The starting design is a 121-residue nanobody directed against a minor tail protein.

Target sequence: MMTLSEVLEHVGGKVVYRAPHVADDQPGEEGVITGASSIYAFVRFGADVGSMATPAENLTLVAPPVEEPEPES

Starting nanobody: QVQLQESGGGLEQPGGSLRLSCATSGVTVSRYAVGWYRQAPGKQRELVATFFHLGHTEYADFVEGRFTISRDNAKNTVYLQMNGLRPEDTAVYYCHALRLDGYTGEELNYWGQGTQVTVSS

Modelled complex:
Amino acid sequence: MMTLSEVLEHVGGKVVYRAPHVADDQPGEEGVITGASSIYAFVRFGADVGSMATPAENLTLVAPPVEEPEPES
Amino acid sequence: QVQLQESGGGLEQPGGSLRLSCATSGVTVSRYAVGWYRQAPGKQRELVATFFHLGHTEYADFVEGRFTISRDNAKNTVYLQMNGLRPEDTAVYYCHALRLDGYTGEELNYWGQGTQVTVSS
Repeated sequence: MMTLSEVLEHVGGKVVYRAPHVADDQPGEEGVITGASSIYAFVRFGADVGSMATPAENLTLVAPPVEEPEPES
Repeated sequence: QVQLQESGGGLEQPGGSLRLSCATSGVTVSRYAVGWYRQAPGKQRELVATFFHLGHTEYADFVEGRFTISRDNAKNTVYLQMNGLRPEDTAVYYCHALRLDGYTGEELNYWGQGTQVTVSS
């Protein structure tokens, strides 16, 4: 369960989405955070080139963004 | 080009029912968060219900369990079943589709032209 602030801090991170009505023993769907609006996370699922508007509270962070941008010296 | 066309509005008595339809073209409806907003005269547009990925639905508190949003992917259409209608539900109801474009990174916000719902005694 994430907040929008956490979503924005983890753009590029891997999440699992679980719809609340789905049984607890069902696997969630993995996706990648691509951004956020004022009220929703944007998450890319599967082979889609675009991102779905998704409630942040339905997301769980699985992995942080893979690489940080190179720092300037 | 993207088009959202609402239909199914009309005049109903308190306690009555209506089913609104939002037919979409130019998009694959299952790749969008699709929802319904309403705007009554002199009021701001307000969210009614949204259909999210994998069938998750959310409703505004004022819905109080009276409305059900659903989606038919084969018909590329989203519905709002409205039961227990009240005079305060009188408004223009708008369909809205939202996604982040994978090519431009822009928020894609599409709106229909609206369908009038009027509930009178």

Every structure here is a computer model, and each effect on binding is calculated from that model rather than measured.

The nanobody sits on the target mainly through two loops. In CDR2, Phe52, His53, Leu54 and His56 cover a surface that includes target Tyr17, Glu29, Tyr40 and Pro55. In CDR3, Leu98, Arg99, Leu100 and Tyr103 lie around target Phe42 and the stretch from Asp48 to Ala53. CDR1 adds Arg31, which rests against target Asp48. Each mutant is built on, and compared with, the best design so far, called the baseline.

## Mutant 1: leucine 98 to phenylalanine

Leu98 in CDR3 nestles against target Tyr40, Phe42 and Ala53. With phenylalanine there, the nanobody is predicted to bind far more weakly, and the baseline stands. The mutant cannot be placed reliably on the target. An aromatic ring might seem a good partner for the target's rings, but the space probably suits only a smaller side chain.

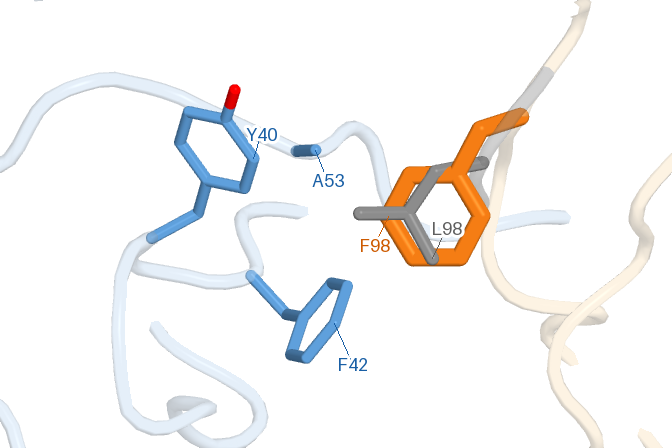
Leucine 98 to phenylalanine, with the old side chain in gray, the new one in orange, and target Tyr40, Phe42 and Ala53 in blue. Throughout, dashed lines are the polar contacts of just the one model drawn; the text goes by what most predictions agree on, which may be fewer bonds.

## Mutant 2: aspartate 101 to histidine

Asp101 in CDR3 only grazes target Gly50. The predicted effect of histidine is strongly negative, and no dependable bound arrangement emerges. So slight a contact does not explain the loss, though aspartate may help the loop hold its shape.

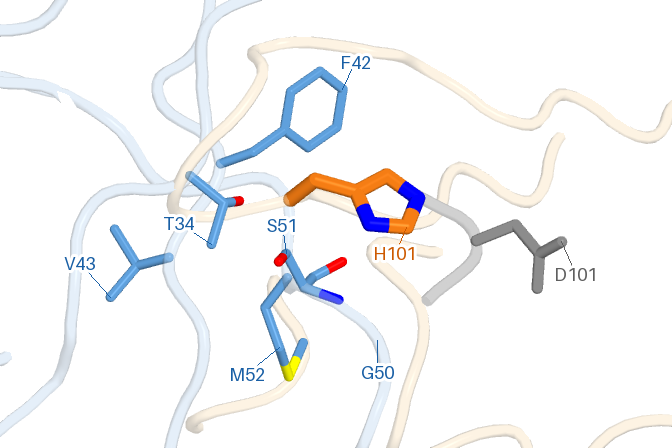
Aspartate 101 to histidine, laid onto the baseline's pose, near target Phe42, Gly50 and Ser51.

## Mutant 3: histidine 53 to lysine

His53 in CDR2 lies against target Tyr17, Glu29, Phe45 and Met52, with a hydrogen bond to Glu29 and a backbone hydrogen bond to Tyr17. The lysine mutant is predicted to bind more tightly and becomes the baseline.

Lysine keeps the same neighbors and the backbone bond but loses the hydrogen bond to Glu29, against which nanobody Leu54 now settles. Its long hydrocarbon stem plausibly suits the nonpolar residues, while its positive tip complements the glutamate.

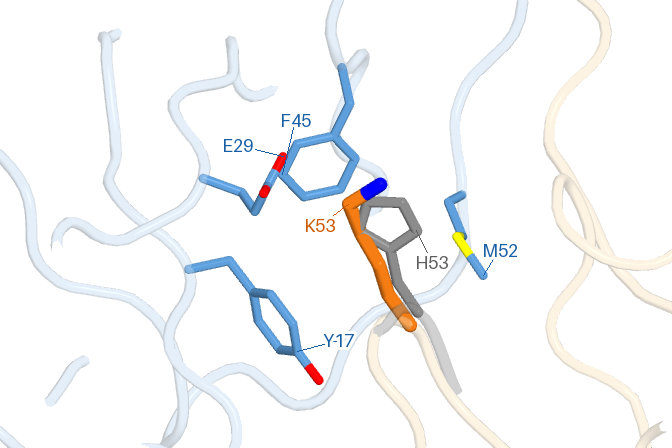
Histidine 53 to lysine among target Tyr17, Glu29, Phe45 and Met52.

## Mutant 4: threonine 50 to leucine

Thr50 in CDR2 makes only light contact with target Tyr40. Leucine is predicted to weaken binding and is not kept. It does press more fully against Tyr40, so added contact alone is not enough. Its shape may fit awkwardly among the surrounding side chains.

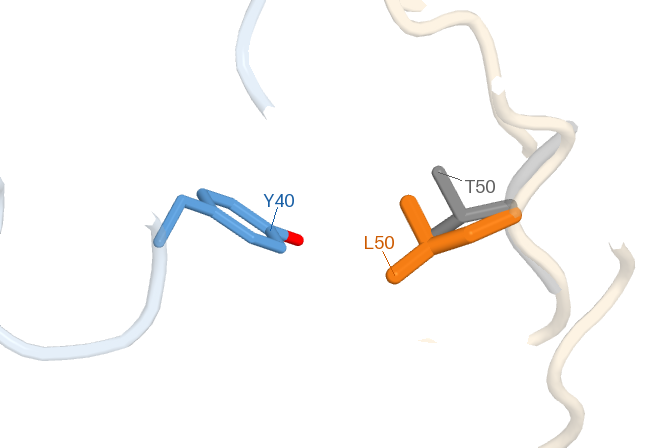
Threonine 50 to leucine beside target Tyr40.

## Mutant 5: tyrosine 32 to arginine

Tyr32 in CDR1 just brushes target Met52. With arginine, the nanobody is predicted to bind much more weakly, and its position on the target becomes uncertain. The tyrosine may matter more for supporting the binding loops than for touching the target.

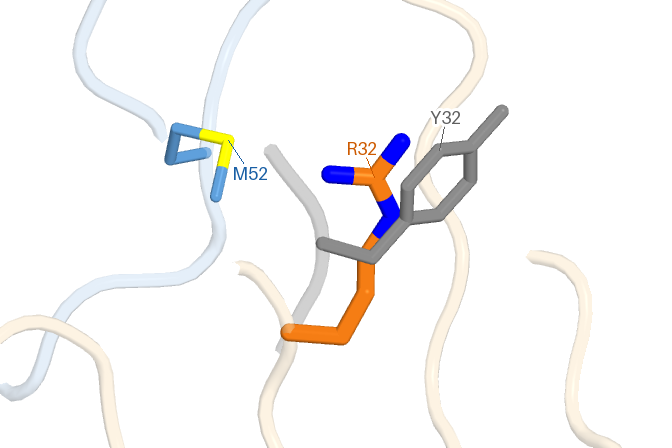
Tyrosine 32 to arginine beside target Met52.

## Mutant 6: phenylalanine 52 to tyrosine

In the baseline, Phe52 of CDR2 rests on target Tyr40, Ala53 and Pro55. Tyrosine adds just a hydroxyl group. The predicted effect is negative, so phenylalanine stays. The new ring still meets Tyr40 and Pro55 but loses Ala53, suggesting that the polar hydroxyl shifts it on this largely nonpolar patch.

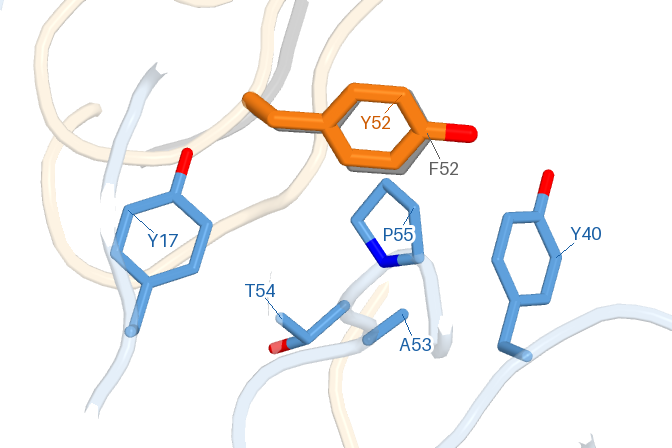
Phenylalanine 52 to tyrosine, with target residues including Tyr40, Ala53 and Pro55.

## Mutant 7: arginine 99 to glycine

Arg99 in CDR3 forms a salt bridge with target Asp48 and lies across Gly50. Glycine is predicted to weaken binding greatly, and the modelled complex is too uncertain to interpret. Removing the side chain rules out the salt bridge and probably loosens the loop as well.

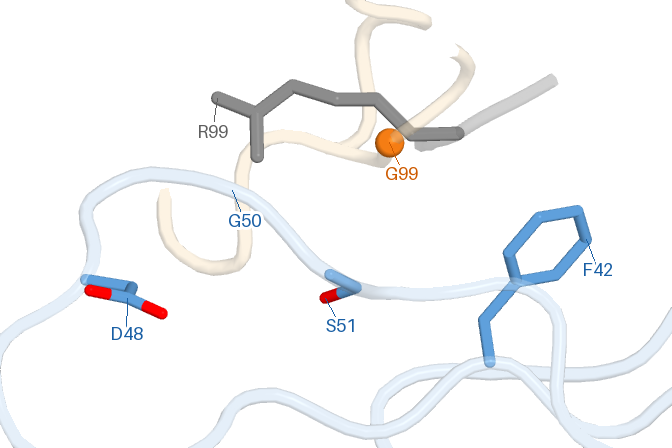
Arginine 99 to glycine near target Phe42, Asp48, Gly50 and Ser51.

## Mutant 8: tyrosine 32 to histidine

This substitution puts a smaller aromatic ring where Tyr32 skims target Met52. The mutant is predicted to bind far more weakly and finds no convincing position on the target. A ring alone evidently cannot stand in for tyrosine, whose size or hydroxyl may be needed.

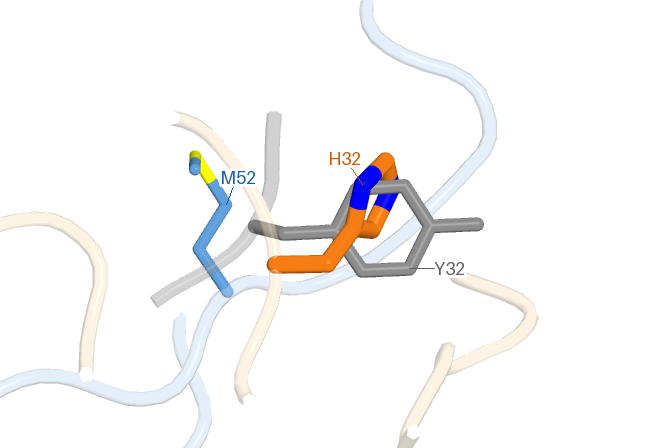
Tyrosine 32 to histidine next to target Met52.

## Mutant 9: arginine 99 to serine

Small, polar serine replaces the arginine that pairs with target Asp48 and covers Gly50. The predicted effect is strongly negative. Ser99 makes a hydrogen bond to the backbone of target Ser51, but both earlier contacts vanish. Together with the glycine result, this suggests that the position needs reach and positive charge.

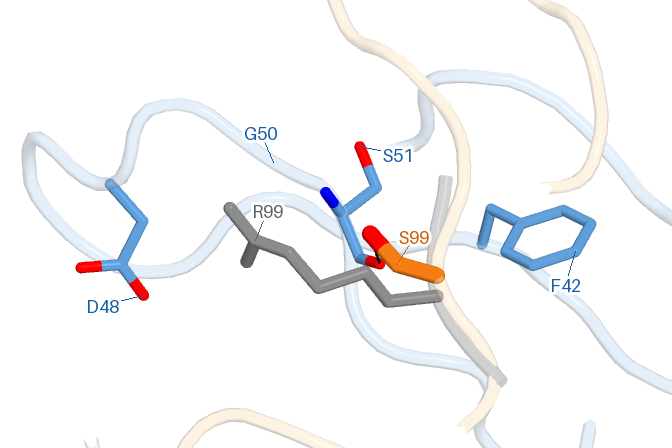
Arginine 99 to serine near target Phe42, Asp48, Gly50 and Ser51.

## Mutant 10: glycine 102 to isoleucine

Gly102 in CDR3 lies just within reach of target Val49 and Gly50. Isoleucine is predicted to weaken binding sharply, leaving no trustworthy picture of the complex. Glycine allows tight turns and close approaches, either of which a bulky, branched side chain could prevent.

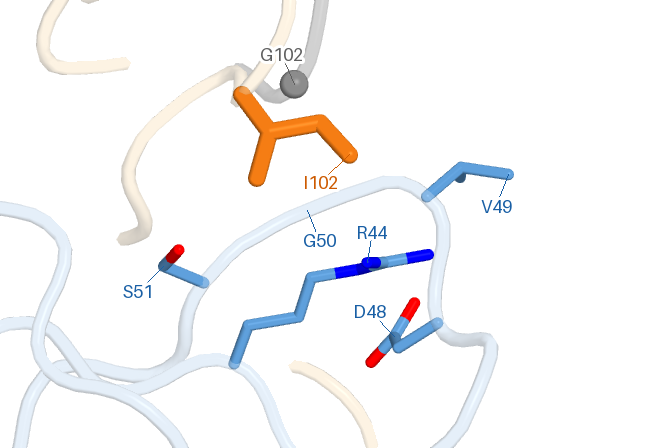
Glycine 102 to isoleucine, with target Arg44 and the stretch from Asp48 to Ser51.

## Mutant 11: leucine 100 to serine

Leu100 in CDR3 leans on target Phe42 and Ser51, and its backbone forms a hydrogen bond with that of Ser51. The serine mutant is predicted to bind more weakly and is set aside. The backbone bond and the Phe42 contact survive, but the packing against Ser51 goes. Leucine's larger nonpolar surface likely accounts for the difference.

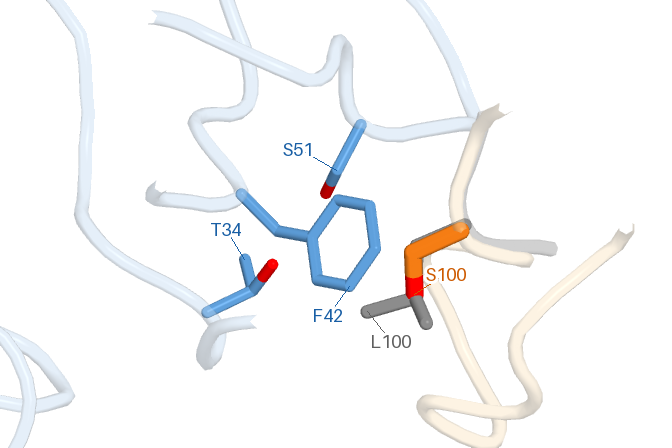
Leucine 100 to serine beside target Thr34, Phe42 and Ser51.

## Mutant 12: threonine 50 to isoleucine and leucine 54 to asparagine

Both substitutions fall in CDR2. Thr50 scarcely reaches target Tyr40, while Leu54 contacts target Tyr17 and Glu29 and has a backbone hydrogen bond to His21. Together they are predicted to strengthen binding, and both enter the baseline.

Ile50 sits against Tyr40, and Asn54 keeps the backbone bond while giving up leucine's packing. Isoleucine branches near the backbone, as threonine does, and so may fit position 50 better than leucine. Alternatively, polar asparagine may supply the gain. Neither is tested alone, so neither can take the credit.

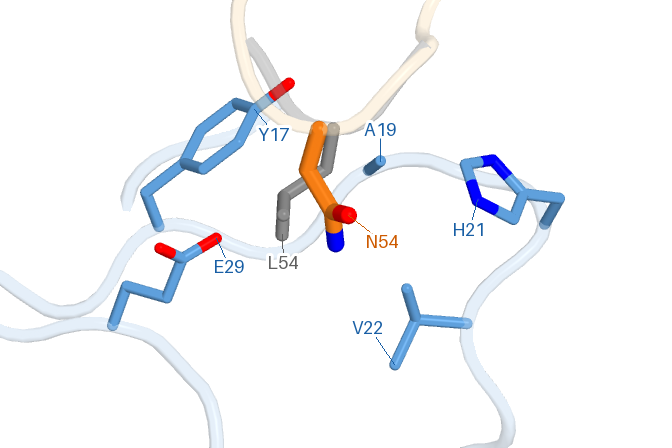
Leucine 54 to asparagine, with target residues including Tyr17, His21 and Glu29.

## Mutant 13: leucine 100 to asparagine and glycine 102 to serine

In CDR3, Leu100 touches target Phe42 and pairs its backbone with Ser51, while Gly102 grazes target Val49 and Gly50. The double mutant is predicted to bind much more weakly, with no reliable placement. Lost nonpolar surface and lost backbone freedom would both fit earlier results, but their shares cannot be separated.

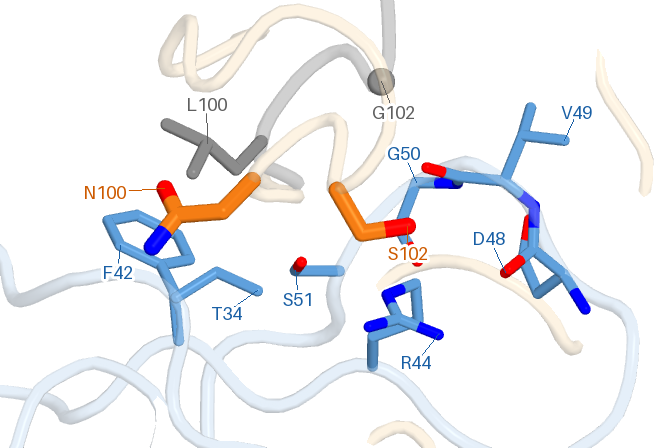
Leucine 100 to asparagine and glycine 102 to serine, laid onto the baseline's pose, near target Phe42, Val49, Gly50 and Ser51.

## Mutant 14: histidine 56 to tyrosine and arginine 99 to lysine

His56 in CDR2 rests on target Ala19 and Pro20 and forms a hydrogen bond with Asn58. Arg99 in CDR3 pairs with target Asp48 and covers Gly50. The predicted effect of changing both is negative, and neither change is kept.

Lys99 preserves the salt bridge and the Gly50 contact. Tyr56 lies against target Pro20, Pro55 and Asn58 but loses Ala19 and the hydrogen bond. Those losses may be the cost, although lysine could also be an imperfect stand-in for arginine.

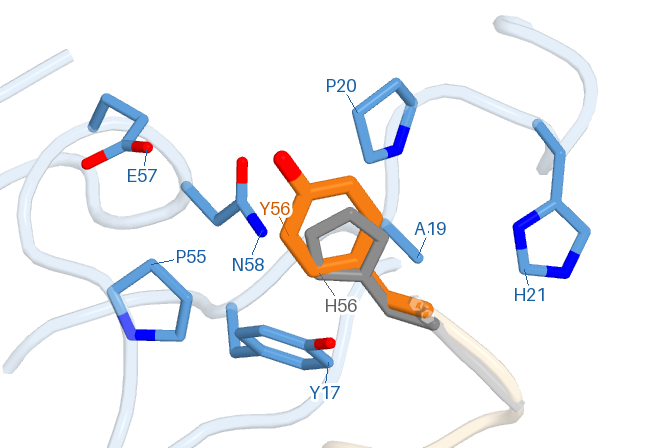
Histidine 56 to tyrosine, with target residues including Ala19, Pro20, Pro55 and Asn58.

## Mutant 15: tyrosine 32 to leucine

Leucine offers a nonpolar side chain without a ring where Tyr32 brushes target Met52. It is predicted to weaken binding severely, and the bound arrangement is again unclear. Hydrophobic character alone does not seem to replace what tyrosine provides.

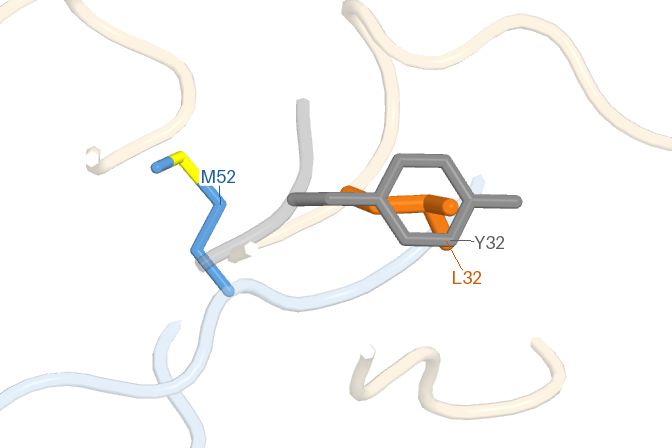
Tyrosine 32 to leucine beside target Met52.

## Mutant 16: glycine 55 to alanine

Gly55 in CDR2 has only a glancing contact with target His21. With alanine, the nanobody is predicted to bind more tightly, and this becomes the baseline.

The His21 contact remains slight, but neighboring nanobody His56 trades its hydrogen bond to target Asn58 for one to Tyr17 and gains contact with Pro55. The added methyl group probably acts indirectly, by adjusting or stiffening the loop.

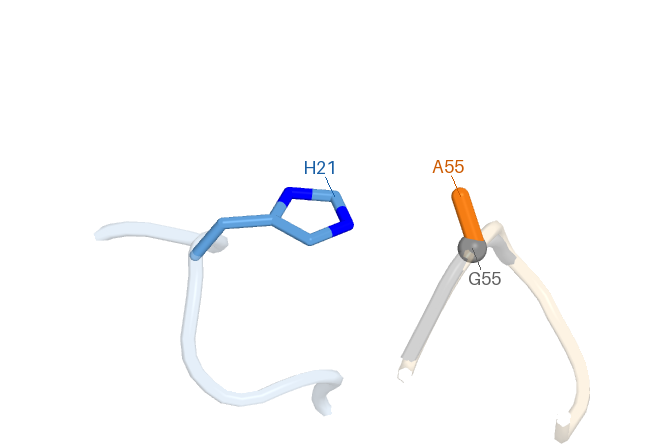
Glycine 55 to alanine next to target His21.

## Mutant 17: tyrosine 32 to leucine on the new baseline

Tyr32, still at the fringe of target Met52, is changed to leucine with Ala55 now present. The predicted effect is strongly negative, and the baseline holds.

This time the contacts can be read. Leu32 also only skims Met52, but changes appear elsewhere. Nanobody His56 switches its hydrogen bond from target Tyr17 back to Asn58, Leu98 loses target Tyr40, and Leu100 loses its packing against target Ser51. New contacts from nanobody Ala33 to target Ala53 and from Leu100 to target Thr34 apparently do not compensate. This supports the idea that Tyr32 helps position the other loops.

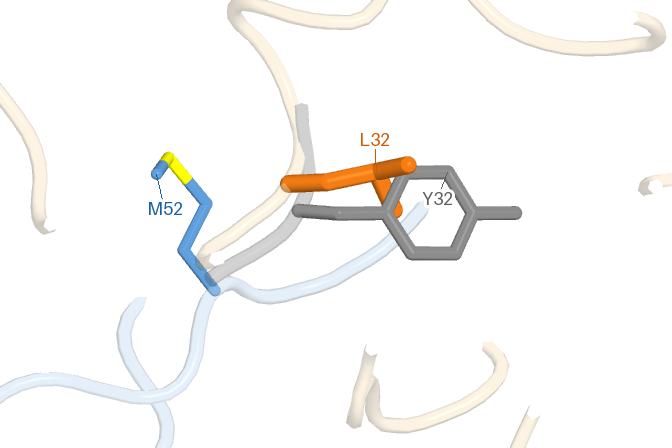
Tyrosine 32 to leucine, shown with target Met52.

## What this target wants from a binder

The best design is mutant 16, which carries threonine 50 to isoleucine, histidine 53 to lysine, leucine 54 to asparagine and glycine 55 to alanine. It is predicted to bind far more tightly than the starting nanobody, and its interface is modelled with confidence.

Final nanobody: QVQLQESGGGLEQPGGSLRLSCATSGVTVSRYAVGWYRQAPGKQRELVAIFFKNAHTEYADFVEGRFTISRDNAKNTVYLQMNGLRPEDTAVYYCHALRLDGYTGEELNYWGQGTQVTVSS

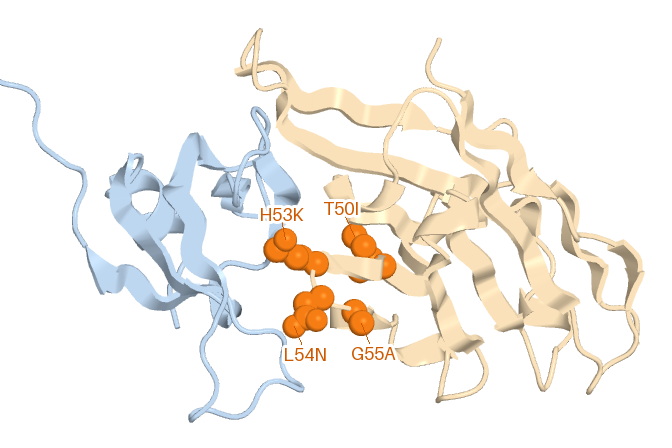
The final complex, with the target in pale blue, the nanobody in pale orange and the substituted side chains as orange spheres.

The predictions favor refining CDR2, where every retained substitution lies. Position 53 suits a long, positive side chain, and in the final model Lys53 forms a salt bridge with target Glu29 while lying against Tyr17, Phe45 and Met52. Phenylalanine is preferred at 52, over target Tyr40, Ala53 and Pro55. Alanine is favored at 55 beside a hydrogen-bonding His56, and Ile50 and Asn54 are supported as a pair.

In CDR3, the predictions favor keeping leucines at 98 and 100 against target Phe42, and a long, positive residue at 99 for target Asp48, with arginine the best supported. They argue against a ring at 98, a short side chain at 99, a small polar one at 100, leucine at 50 and an added hydroxyl at 52. They also favor leaving nanobody Tyr32, Asp101 and Gly102 alone: these hardly touch the target, yet every mutant that replaces one is predicted to bind far more weakly.